Nanobody variants against a CYTH domain protein

The target is a CYTH domain-containing protein from Actinomycetota, possibly one domain of a longer chain. The site is a surface of strands and adjoining loops that mixes nonpolar and charged side chains.

Target sequence: MPLEIERKFLVTGDPPVDGAETRLIEQGYLPTGEGGTEVRIRRNDDQCRLTVKHGSGLVRTEVDLTMSPADFDALWPLTEGARVTKVRHKVLDGGVEIEVDVFQGGLRGLCVAEVEFADRDQAGRYTPPAWFGREVTGLPEFGNRSLARNGRPGGDR

Starting nanobody (VHH) sequence: QVQLVESGGALVQPGGSLRLSCAASGFTVSFYAMRWYRQAPGKEREWVAGIIGPDDMTKYEDSVKGRFTISRDDARNTVYLQMNSLKPEDTAVYYCAKANSFSKKDDADYWGQGTQVTVSS

All structures and binding outcomes here are computed, and none is measured in an experiment. Residues are numbered sequentially along each chain, without an antibody numbering scheme. Each round edits the baseline, meaning the best design so far.

What do Y32T in CDR1 and D55P in CDR2 do to the starting nanobody? Computed binding goes down sharply. In the baseline, Y32 hydrogen-bonds to target D46, while D55 forms a salt bridge with target R108 and hydrogen bonds with target Q104 and G105. The Q104 bond uses D55's backbone, so proline, lacking both charge and a backbone NH, is a plausible culprit. However, the variant has no reliable pose, and the edits cannot be separated.

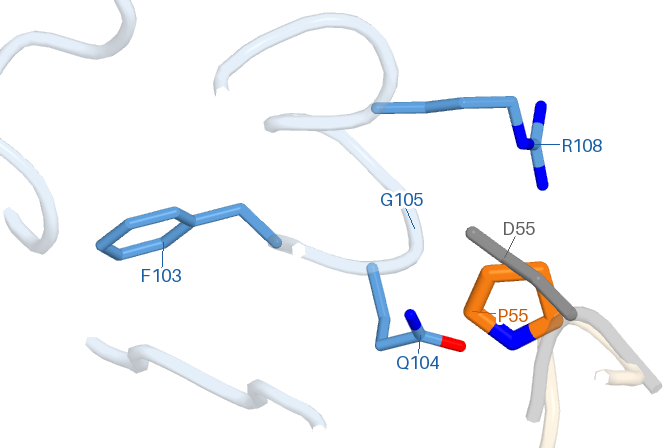
D55P overlaid on the earlier pose, with the old side chain gray, the new one orange and target F103, Q104, G105 and R108 blue. Each close-up shows one of several predicted models, with close polar atoms joined by dashes; some don't hold up in repeat predictions, and the text doesn't count them.

How does D55I fare alongside D109R in CDR3? The pair is predicted to impair binding greatly. Binder D109 lies near the like charge of target D46, so arginine could in principle turn repulsion into attraction. Isoleucine, though, cannot replace D55's salt bridge. With no dependable placement of the binder, any benefit from R109 remains unknown.

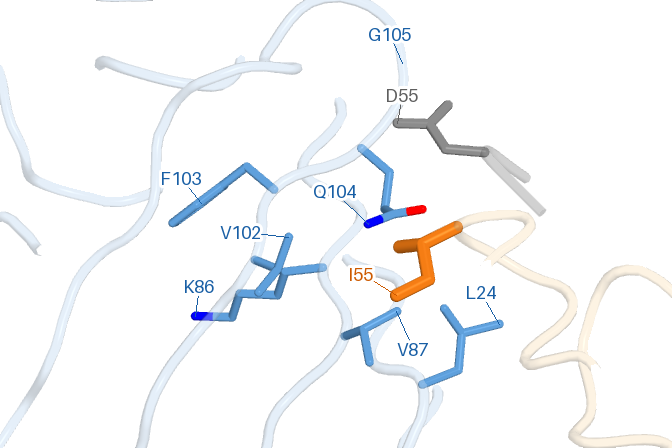
D55I laid onto the earlier pose, near target L24, V87, Q104 and G105.

What happens with A33L in CDR1 and S103G in CDR3? Computed binding goes up, and both edits enter the baseline. A33 has no steady partner, whereas the longer leucine reaches target T22. Binder position 103 only grazes target E21, before and after. Elsewhere, binder Y32 gains contact with target D45 and binder F31 loses target E26. The added packing may explain the gain, though this round isolates neither edit.

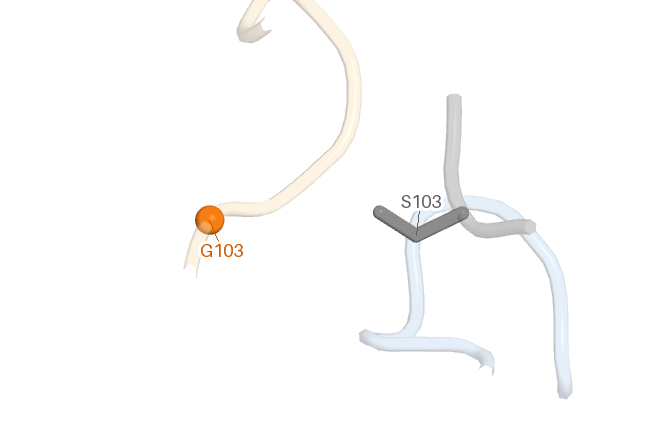
S103G with the old binder laid onto the new pose and no target residue close enough to draw.

Does pairing L33H with D55Y change things? It lowers computed binding steeply, leaving no trustworthy pose. Histidine replaces the leucine resting on target T22, and a large, neutral ring replaces the aspartate that fits against target Q104, G105 and R108. Crowding and lost hydrogen bonding at that loop are possible causes.

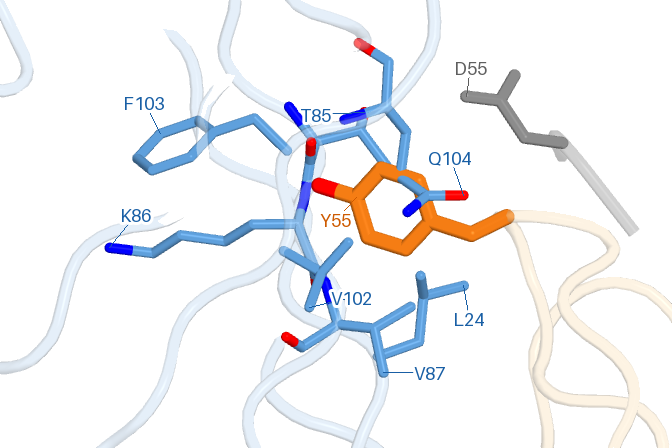
D55Y overlaid on the earlier pose, among target residues including T85, V87, V102 and Q104.

What about I52Y alone, in CDR2? A large drop in computed binding follows. Binder I52 nestles against target R23, L24 and V87, a partly nonpolar patch of strands. The variant cannot be placed with confidence, but tyrosine is probably too bulky or too polar for a space that suits isoleucine.

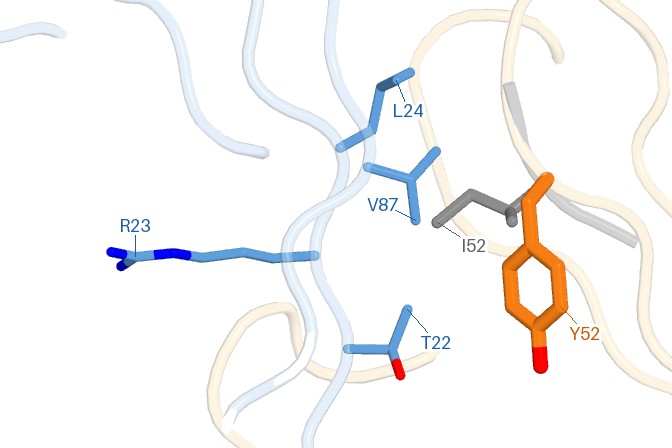
I52Y with target T22, R23, L24 and V87.

How is the single edit D55T received? It is predicted to impair binding severely. Threonine is close to aspartate in size, but it is neutral and branches next to the backbone. No reliable pose emerges, yet this round isolates the position, suggesting that aspartate's shape and charge matter beside target R108 and the backbone of target G105.

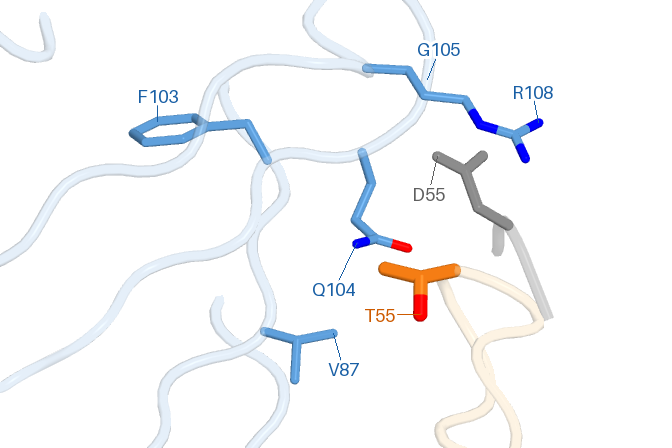
D55T laid onto the earlier pose, with target V87, F103, Q104, G105 and R108.

What comes of D55S together with G103Y? Computed binding falls far below the baseline. Serine is small and unbranched, but it too lacks the carboxylate that D55 presents to the target loop. Tyrosine adds bulk where the binder's glycine only brushes target E21. The resulting pose is uncertain, and either edit could contribute.

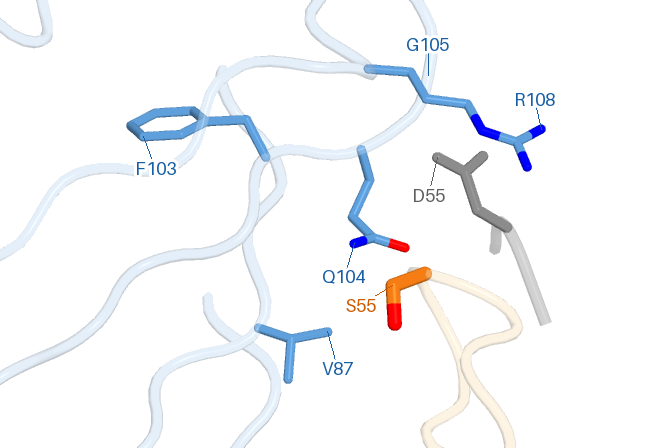
D55S overlaid on the earlier pose, beside target V87, F103, Q104, G105 and R108.

Where do F31D in CDR1 and P54Q in CDR2 lead? They bring a large loss of predicted binding. In the baseline, F31 lies against target R43, and P54 against target T85 and Q104. Aspartate might attract the arginine but gives up a broad ring, while glutamine gives up proline's rigidity. No convincing complex is available to show which matters more.

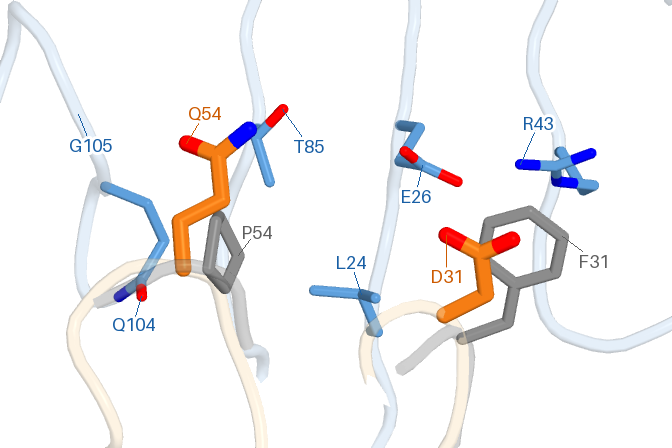
P54Q and F31D with target L24, E26, R43, T85, Q104 and G105.

And if P54G is combined with F102V in CDR3? Computed binding again goes down heavily, with no settled pose. Both edits trim packing surface, from binder P54 at target T85 and Q104 and from binder F102 at target R23. Glycine may also loosen CDR2, though the proline's own contribution is not isolated.

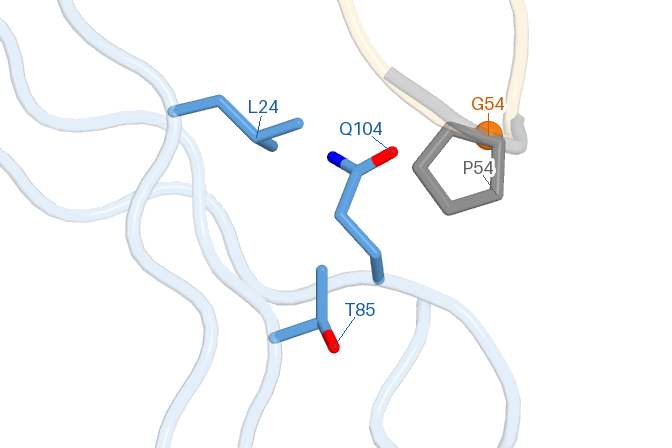
P54G with target L24, T85 and Q104.

What does L33H do by itself? It is predicted to impair binding, though less drastically than when paired with D55Y. Leucine packs against target T22, which histidine scarcely reaches, and a salt bridge between binder K98 and target D46 also disappears. A flexible aliphatic chain seems to fit here better than a flat, polar ring.

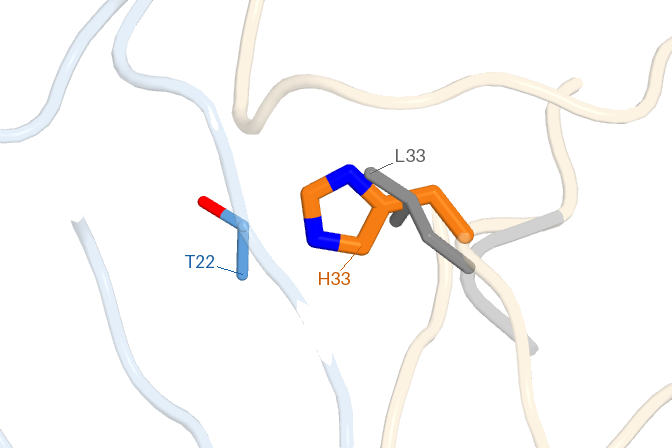
L33H beside target T22.

How does the binder respond to two acidic edits, F31E and I52D? Its computed binding drops a long way. The edits remove the ring against target R43 and the nonpolar side chain against target L24 and V87. Burying a charge beside those last two would probably be costly, but there is no credible pose to confirm this.

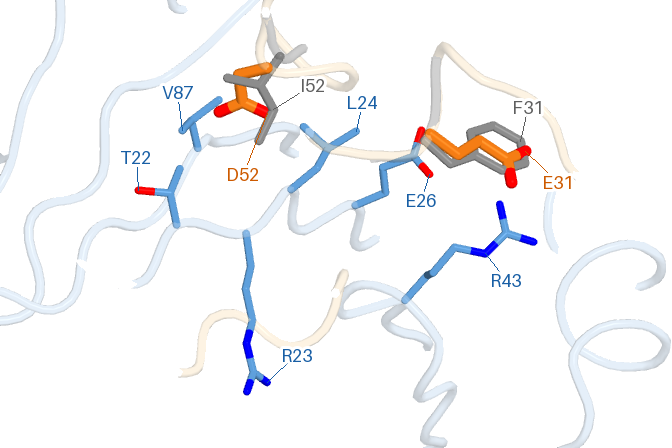
F31E and I52D laid onto the earlier pose, with target T22, R23, L24, E26, R43 and V87.

What is the effect of S30Y in CDR1 with G103N? The pair is predicted to improve binding, and both edits are carried forward. Binder S30 hardly meets target L24, whereas tyrosine lies against target L24 and E26 and hydrogen-bonds to E26. Binder position 103 trades a faint contact with target E21 for one with target G19. Binder I52 also gains target T22.

Around target D45 and D46, the binder loses its K98 salt bridge and S101 packing, but also the unfavorable closeness of D109. Tyrosine's ring and hydroxyl suit neighboring nonpolar and acidic residues and offer the likeliest explanation, although the credit cannot be divided.

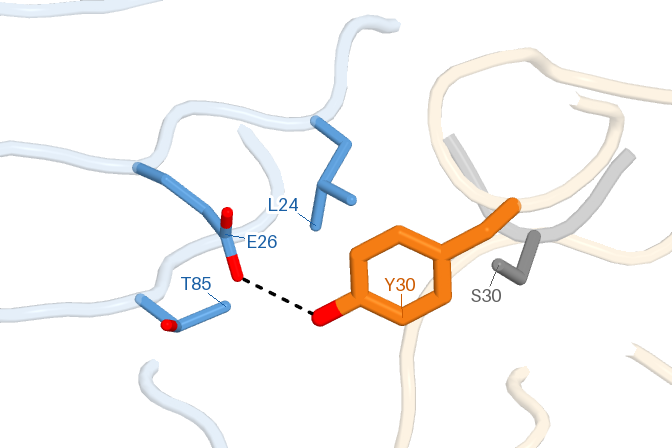
S30Y with target L24, E26 and T85.

What follows from the adjacent edits Y32I and L33K? Computed binding goes down. Isoleucine keeps Y32's packing against target D45 but loses its hydrogen bonds to the side chain and backbone of target D46. Lysine packs against target T22, which leucine touches only lightly in this baseline. The lost bonds may outweigh that contact, or the new charge may itself be unwelcome.

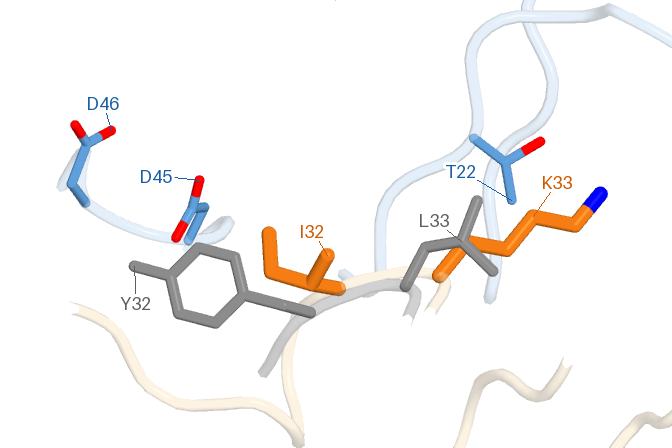
Y32I and L33K with target T22, D45 and D46.

How do D55Q and M57I, both in CDR2, compare with the baseline? Their predicted binding is much weaker, and the pose is unresolved. Glutamine can hydrogen-bond, but it is longer than aspartate and cannot form the salt bridge with target R108. Isoleucine puts a branched chain where the binder's flexible methionine lies across target V87 and V102.

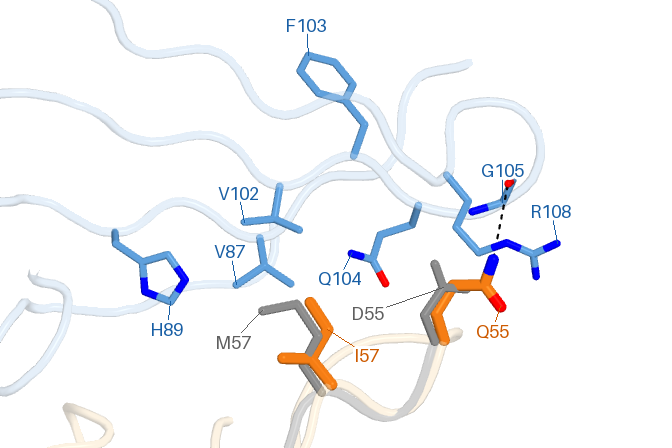
D55Q and M57I among target residues including V87, V102, Q104, G105 and R108.

Does M57L on its own make a difference? Computed binding stays about level, and the baseline keeps methionine. Leucine holds the contact with target V87 but loses target V102, while binder N103 picks up target D18. The position appears to tolerate at least one other nonpolar side chain of similar size.

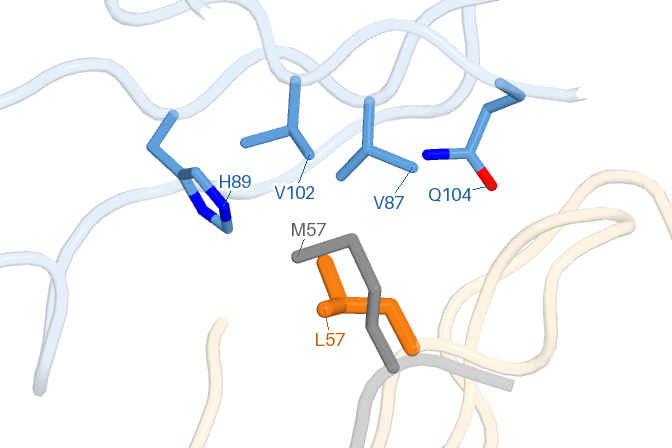
M57L with target V87, H89, V102 and Q104.

What does adding a hydroxyl through F31Y do? Computed binding goes up substantially, and the edit is kept. Both rings rest on target R43, so that contact alone does not explain the gain. The changes lie elsewhere in the binder: Y32 gains a hydrogen bond to target R43, L33 packs against target T22, and N103 against target D18. The edit may subtly shift how the loops sit.

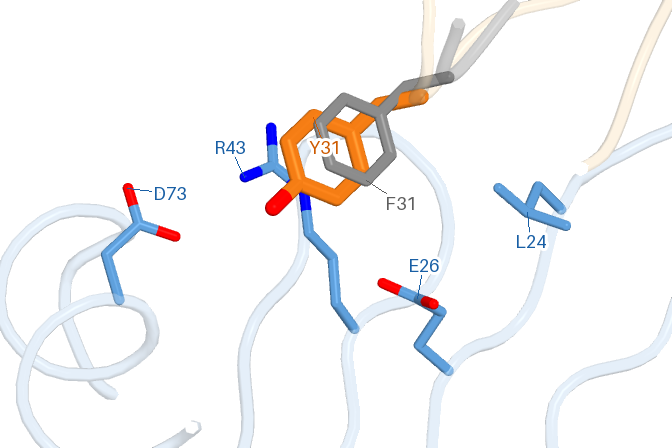
F31Y with target L24, E26, R43 and D73.

This variant ranks best overall. It carries S30Y, F31Y, A33L and S103N, has a confidently modelled interface, and is predicted to bind far better than the starting nanobody.

Its sequence: QVQLVESGGALVQPGGSLRLSCAASGFTVYYYLMRWYRQAPGKEREWVAGIIGPDDMTKYEDSVKGRFTISRDDARNTVYLQMNSLKPEDTAVYYCAKANSFNKKDDADYWGQGTQVTVSS

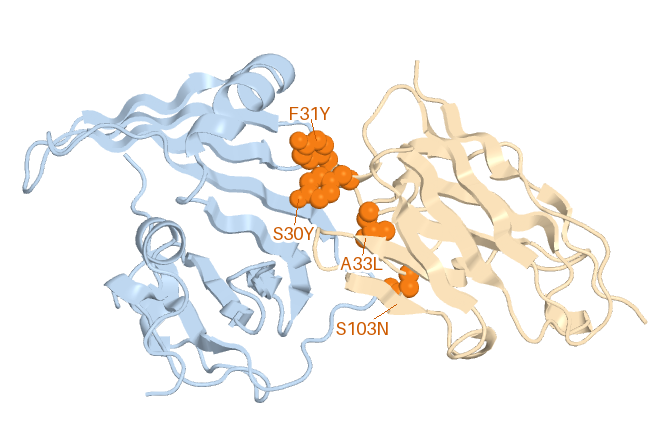
The whole final complex, with the target pale blue, the binder pale orange and side chains that differ from the start as orange spheres.

Against this target, the predictions favor a CDR2 with aspartate at 55, facing target Q104, G105 and R108, and a compact nonpolar isoleucine at 52, against target L24 and V87. A single edit at either position can sharply lower computed binding, and every variant replacing either fares far worse. Proline at 54 is worth keeping, though the evidence comes only from paired edits, while 57 accepts methionine or leucine.

In CDR1, they favor tyrosines at 30, 31 and 32, which supply packing and hydrogen bonds across target L24, E26, R43, D45 and D46, together with leucine at 33 against target T22. CDR3 adds contacts whose separate value is untested, including F102 with target H89 and N103 with target D18 and G19. The predictions argue against losing the carboxylate at 55, a bulky ring at 52 and histidine at 33 and, less certainly, against acidic residues at 31 or 52 and removing the tyrosine at 32.